The binder covers a largely hydrophobic surface on the ascorbate-specific PTS system EIIB component from Mycoplasmatota. The site consists of one helix, the glycine-rich turn leading into it, and parts of the neighboring strands, loops and helices.

Target sequence: MENKNLHIIAACGNGMGTSMLIKIKVEKIMKELGYTAKVEALSMGQTKGMEHSADIIISSIHLTSEFNPNAKAKIVGVLNLMDENEIKQALSKVL

Starting minibinder, 63 residues: RRRRLRYGNLSARERAFFREFEREGERYIDEFDRRIGPGLSDREKEREFEDFFEDEMDRFLAQ

Predicted structure:
């Protein structure tokens, strides 16, 4: 698969910590997979404003219902944010 | 703990911590993994990570 400038948003509920955690892991995974990605950690409100421009939105799975399933961005939910393999598998489903 | 982090309103020192956290991200995450006790739900781990993140930032800012 060719390198592509993907815009990925790591969405958080109320804190910056978990969105930074997701961002760090996603950057590592995308590099391992050979993609060029711009990964941003944003709040849920900011992320909703980006659902028609971002390529992928990733968050805790219990937050994914907040997004429009028909938006341009592909919505990815992760149950265990500490499980790097779960994150990689979830991203692989939409890549 | 009070929410003090907002996008677009970070001080220069807070931005420096974010750069440090990104650069050393795996070390911070490994330290968190060692600190948390067994048996936490995924939601409890998220909450504990938020506390950890704020504590590490406070330590960084106190330097």
């Amino acid at each position: 698969m060719e390198n592509k400038n993907l815009h990925i948003i790591a969405a958080c509920g109320n804190g910056m910590g978990t969105s930074m955690l997701i961002k760090i892991k996603v950057e590592k995974i995308m590099k391992e997979l050979g993609y060029t990605a711009k990964v941003e950690a944003l709040s849920m409100g900011q992320t909703k404003g980006m659902e028609h421009s971002a390529d992928i939105i990733i968050s805790s799975i219990h937050l994914t219902s907040e997004f429009n399933p028909n938006a341009k961005a592909k919505i990815v939910g992760v149950l265990n944010l500490m499980d790097e393999n779960e994150i990689k598998q979830a991203l692989s489903k939409v890549l | 703990r009070r929410r003090r982090l907002r996008y677009g309103n970070l001080s220069a020192r807070e931005r420096a911590f974010f750069r440090e956290f990104e650069r050393e991200g795996e070390r911070y995450i490994d330290e968190f993994d060692r600190r948390i006790g067994p048996g936490l739900s995924d939601r409890e781990k998220e909450r504990e990570f938020e506390d950890f993140f704020e504590d590490e930032m406070d330590r960084f800012l106190a330097q």

At the start, the binder's first helix lays F18, F21, I29 and F32 across target M16, M20, L21, I24 and M82. Its second helix brings F49, E50 and F53 to the beginning of the target helix, around G17 and T18, while binder Y7 reaches from a loop to the target strand at A41 to S43. All structures and binding effects described here are computed predictions, not laboratory measurements. Each step edits the parent, the best design so far.

Step 1 makes F21W+I29A, and the result is expected to be a far weaker binder. In the parent, binder F21 rests on target M20 and I24, and binder I29 on target L21. The variant cannot be placed reliably on the target. Tryptophan may crowd one site while alanine leaves a gap at the other, but their effects cannot be separated. The parent stays.

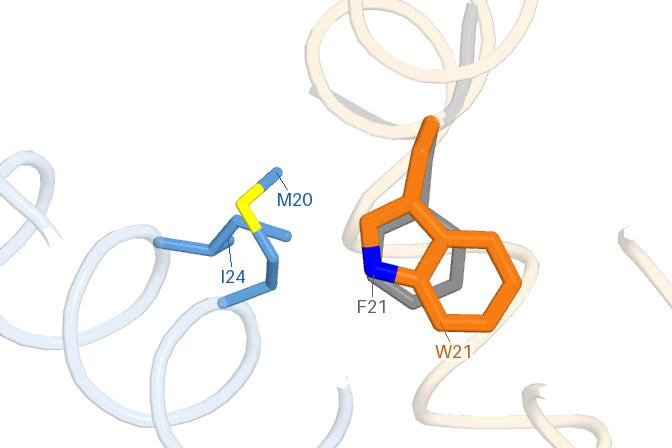
F21W overlaid on the parent's pose near target M20 and I24, with the old side chain gray, the new one orange and target residues blue. Dashes in these pictures mark polar contacts in a single prediction; a bond that most other predictions lack is treated as absent in the text.

Step 2, Y7R+E26D, leaves predicted binding about the same and is not kept. Binder Y7 touches target M16, A41, L42, S43 and Q46 and hydrogen-bonds to S19, whereas R7 finds no lasting partner. Binder D26 gives up the salt bridge to target K28 and only grazes I24. The contacts do not explain why these losses cost so little.

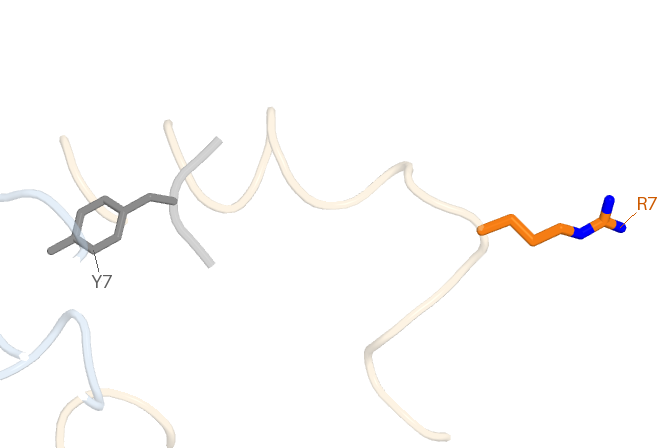
Y7R, with the old binder overlaid on the new pose and no target residue near enough to draw.

In step 3, F32K+D42N+E50D is disfavored by the calculation and dropped. Binder K32 loses the phenylalanine's contact with target M82, while binder N42 stays against target L79 and N80 and adds a hydrogen bond to the L79 backbone. Binder D50 bonds to the backbone of target G15, G17 and T18 but no longer to the T18 side chain. Uncovering the methionine is a plausible cost, though no edit is isolated.

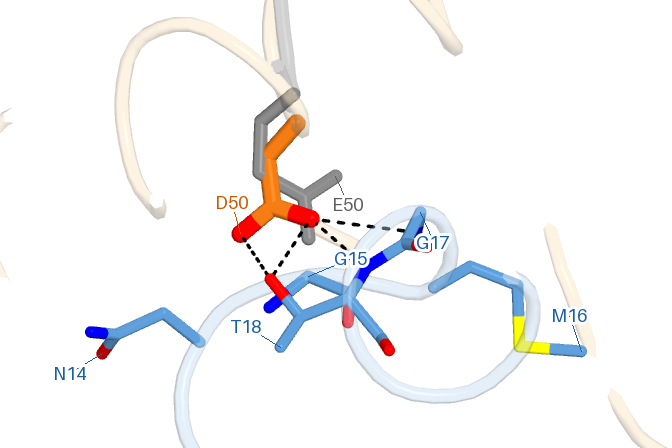
E50D beside target N14, G15, M16, G17 and T18.

Step 4 introduces R6S+D33L+K45L, which is expected to give a stronger binder. Binder D33 and K45 only skim target M82, and both leucines settle against it. Binder S6 brushes target M16, where arginine had no stable contact. A methionine suits nonpolar neighbors, so the leucines are the likelier source of the gain, although the edits arrive together. All three pass into the new parent.

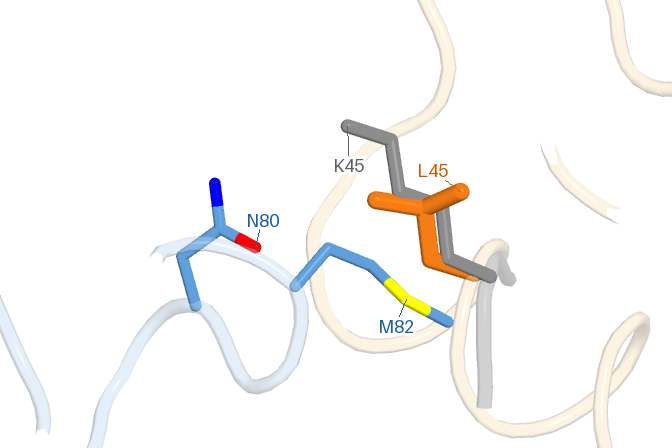
K45L with target N80 and M82.

Step 5 tries Y7H+E22W+I29Q, and the calculation strongly disfavors it. In the parent, binder Y7 lies on target M16, A41 and L42, binder E22 on target M20 and K23, and binder I29 on target L21, I24 and K25. No dependable pose emerges for the variant. A polar glutamine on the hydrophobic helix face or the bulk of tryptophan could be responsible. The edits are discarded.

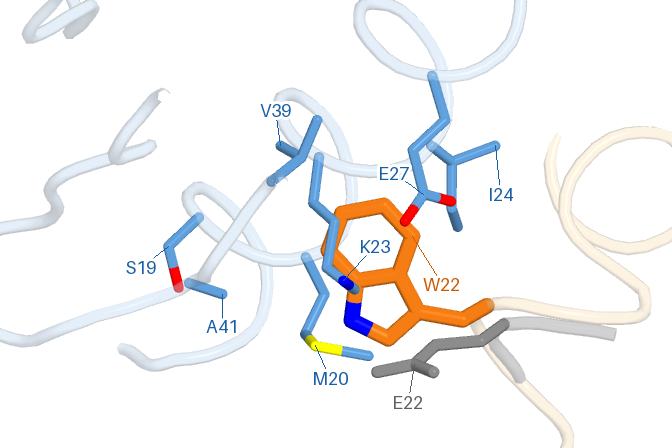
E22W overlaid on the parent's pose, near target residues including M20, K23, I24 and E27.

With S6L+E26Y in step 6, expected binding is essentially unchanged. Binder E26 forms salt bridges with target K25 and K28 but also sits near the like charge of target E84. The tyrosine instead leans on target I24, K28 and E84 and hydrogen-bonds to E84, perhaps an even trade. Binder L6 makes no persistent contact. The parent is retained.

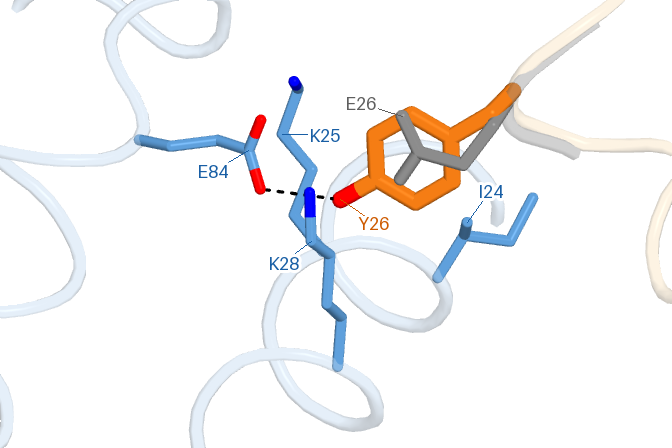
E26Y among target I24, K25, K28 and E84.

Step 7, G25M+R43T+F53H, is expected to yield a much weaker binder and is not kept. In the parent, binder G25 just reaches target I24, binder R43 rests on target H62, and binder F53 covers target G17 and M20. The variant's placement is too uncertain to read contacts from. Methionine may not fit where glycine faces the target helix, and histidine may be too polar to replace the phenyl ring.

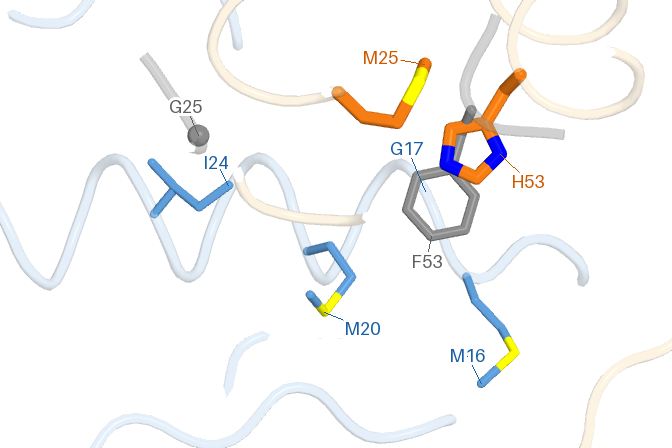
F53H and G25M overlaid on the parent's pose, with target M16, G17, M20 and I24.

Step 8 combines Y7N+G25L+E50V and is heavily disfavored by the calculation. The parent's E50 accepts hydrogen bonds from the backbone of target M16, G17 and T18, and from the T18 side chain. The first turn of a helix exposes backbone NH groups that suit a carboxylate, and valine cannot bond to them. With no reliable pose, that loss cannot be distinguished from crowding at binder position 25 or removal of the tyrosine ring. The parent stands.

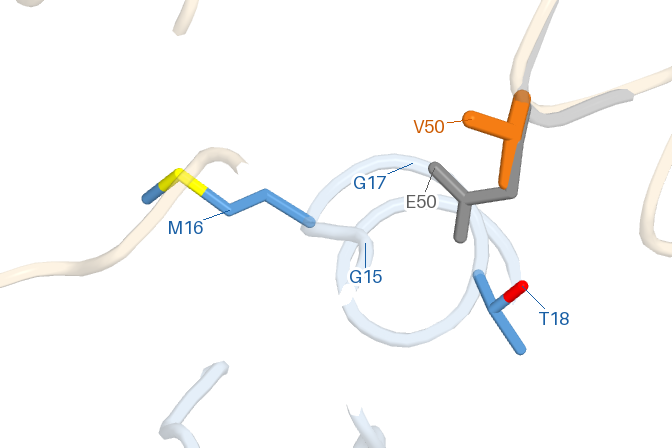
E50V overlaid on the parent's pose at target G15, M16, G17 and T18.

In step 9, F18V+D42P is favored by the calculation and becomes the parent. Binder V18 keeps the contact with target M20 but lets go of M16. Binder P42 sits on target L79 and N80, as the aspartate did. Proline may steady the start of the binder's second helix or suit the neighboring leucine better than a charge does, but the contacts alone do not account for the gain.

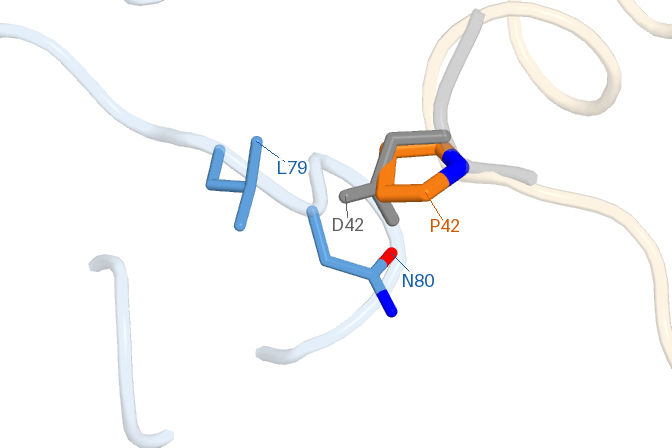
D42P next to target L79 and N80.

Step 10 makes L10M+F21N, and a far weaker binder is expected. Binder M10 touches target M16 just as leucine does. Binder N21 still reaches target M20 but loses I24, and binder E50 loses its bond to the target T18 side chain. The likeliest cause is the exchange of a broad nonpolar ring for a small amide over a hydrophobic patch. Neither edit is carried forward.

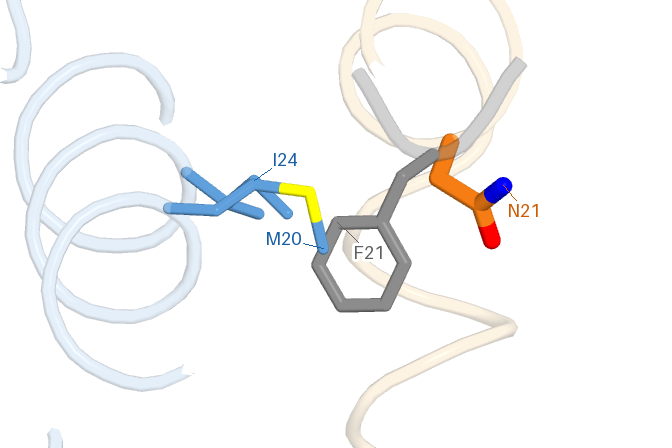
F21N with target M20 and I24.

Step 11 brings Y7I+F32L+F53V, which the calculation disfavors by a wide margin. Binder I7 keeps to the target strand but loses M16 and the hydrogen bond to S19. Binder L32 hardly reaches target M82, and binder V53 retains target G17 while losing M16 and M20. Shrinking three aromatic side chains probably leaves the target's methionines poorly covered, despite new contacts elsewhere, such as binder F17 on target M16. The parent is unchanged.

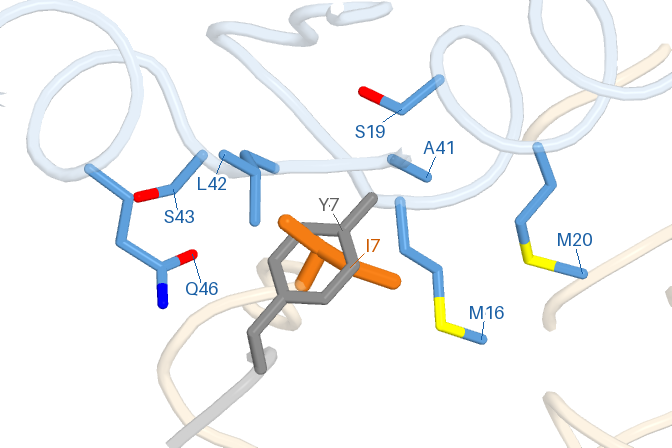
Y7I among target M16, S19, M20, A41, L42, S43 and Q46.

Step 12 applies E22S+E50D, and this variant is expected to be a stronger binder. Binder E22 presses on target M20 and K23, whereas serine only grazes them, along with I24 and E27. Binder D50 preserves the backbone bonds to target G17 and T18 without bonding to the T18 side chain. Serine may relieve crowding, or the shorter acid may hold the helix end with less flexibility to lose. E50D also appears in step 3, which suggests that its effect depends on the accompanying edits. This design becomes the parent.

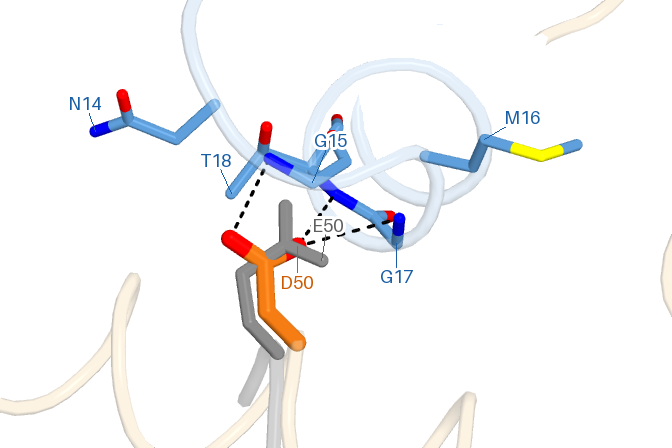
E50D at the target segment from N14 to T18.

For step 13, L5F+D50H, the prediction is a weaker binder. Binder F5 gains a firmer contact with target M16, but binder L10 and F53 lose theirs. Binder H50 bonds to the backbone of target N14 instead of G17 and T18. Removing the carboxylate from the helix end is a reasonable explanation, in line with step 8. Both edits are dropped.

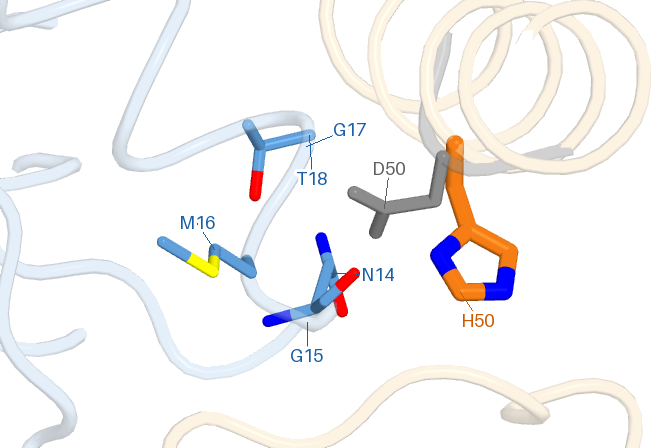
D50H beside target N14, G15, M16, G17 and T18.

Step 14, Y7F+G8E+E14Q, is neither favored nor disfavored by the calculation. Without the hydroxyl, binder F7 loses hydrogen bonds to target S19 and the M16 backbone, yet it nestles against M16, S19, M20, A41 and L42. Binder E8 adds a hydrogen bond to target S43 and touches Q46, while binder position 14 remains off the interface. The gains and losses may offset each other or simply be small. The parent stays.

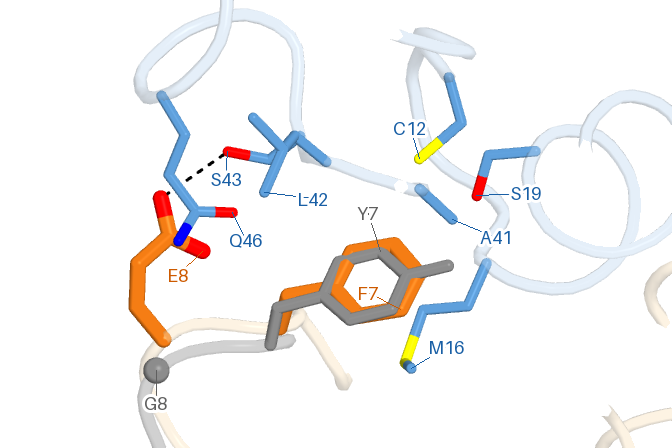
Y7F and G8E near target residues including M16, S19, S43 and Q46.

In step 15, Y7F+A12P comes out about level with the parent in predicted binding and is not adopted. Binder F7 again exchanges its hydrogen bonds for broader packing. Binder P12, like the alanine, has no regular contact with the target, and binder I29 picks up target M82. Together with step 14, this suggests that the tyrosine hydroxyl is dispensable.

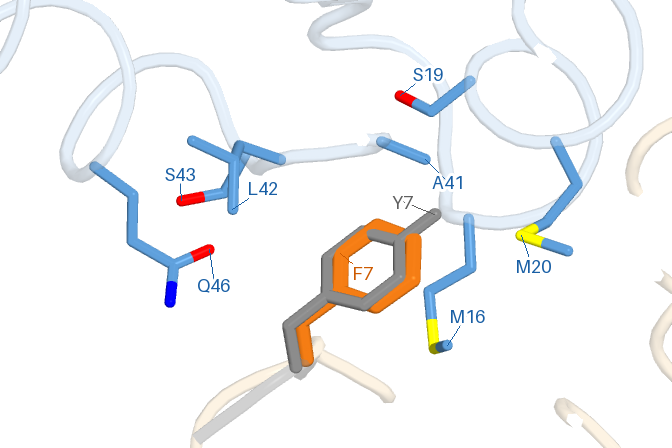
Y7F with target M16, S19, M20, A41, L42, S43 and Q46.

Step 16 makes V18Y+E26N+D50S, giving what is expected to be a much weaker binder. Binder Y18 reaches target M16 as well as M20, and binder N26 remains in only faint contact with target I24 and K28. Binder S50 loses the backbone bonds to target G17 and T18 and merely brushes T18. The missing carboxylate is again the leading suspect, though the larger residue at position 18 may contribute. The parent is retained.

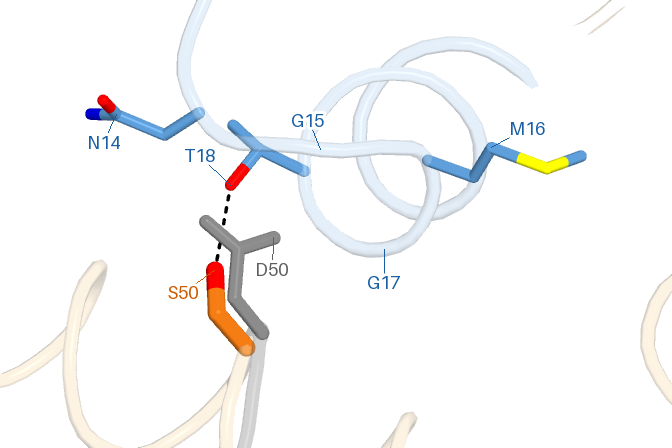
D50S beside target N14, G15, M16, G17 and T18.

The best design overall is the one from step 12. It carries R6S+F18V+E22S+D33L+D42P+K45L+E50D, has a confidently predicted interface, and is expected to be a far stronger binder than the start.

Final sequence: RRRRLSYGNLSARERAFVREFSREGERYIDEFLRRIGPGLSPRELEREFDDFFEDEMDRFLAQ

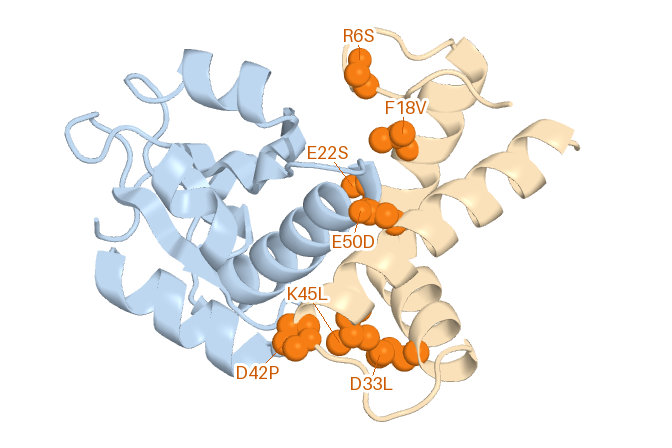
The whole final complex, with the target pale blue, the binder pale orange and side chains that differ from the start as orange spheres.

For this target, the predictions favor an acidic anchor surrounded by nonpolar packing. The anchor is aspartate or glutamate at binder position 50, facing the backbone of target G17 and T18. Every variant without it is disfavored, although each carries other edits too. The packing comes from phenylalanines at binder positions 21 and 53 over target M16, G17, M20 and I24, and from an aliphatic side chain such as isoleucine at position 29 on target L21 and I24. Around target M82, the favored designs pair binder F32 with leucines at 33 and 45. Binder E46 and F49 also sit in the final interface, but no step tests them.

At the edges, the calculation favors valine at binder position 18 together with proline at 42, and serine at 22 together with D50. It tolerates several side chains at positions 7 and 26, where the hydrogen bonds and salt bridges appear optional. The predictions argue against polar or smaller replacements at binder positions 21, 29, 32 and 53. Tryptophan at 21 or 22 and large side chains in place of binder G25 are also best avoided, with the caution that all of these are judged only in combination with other edits.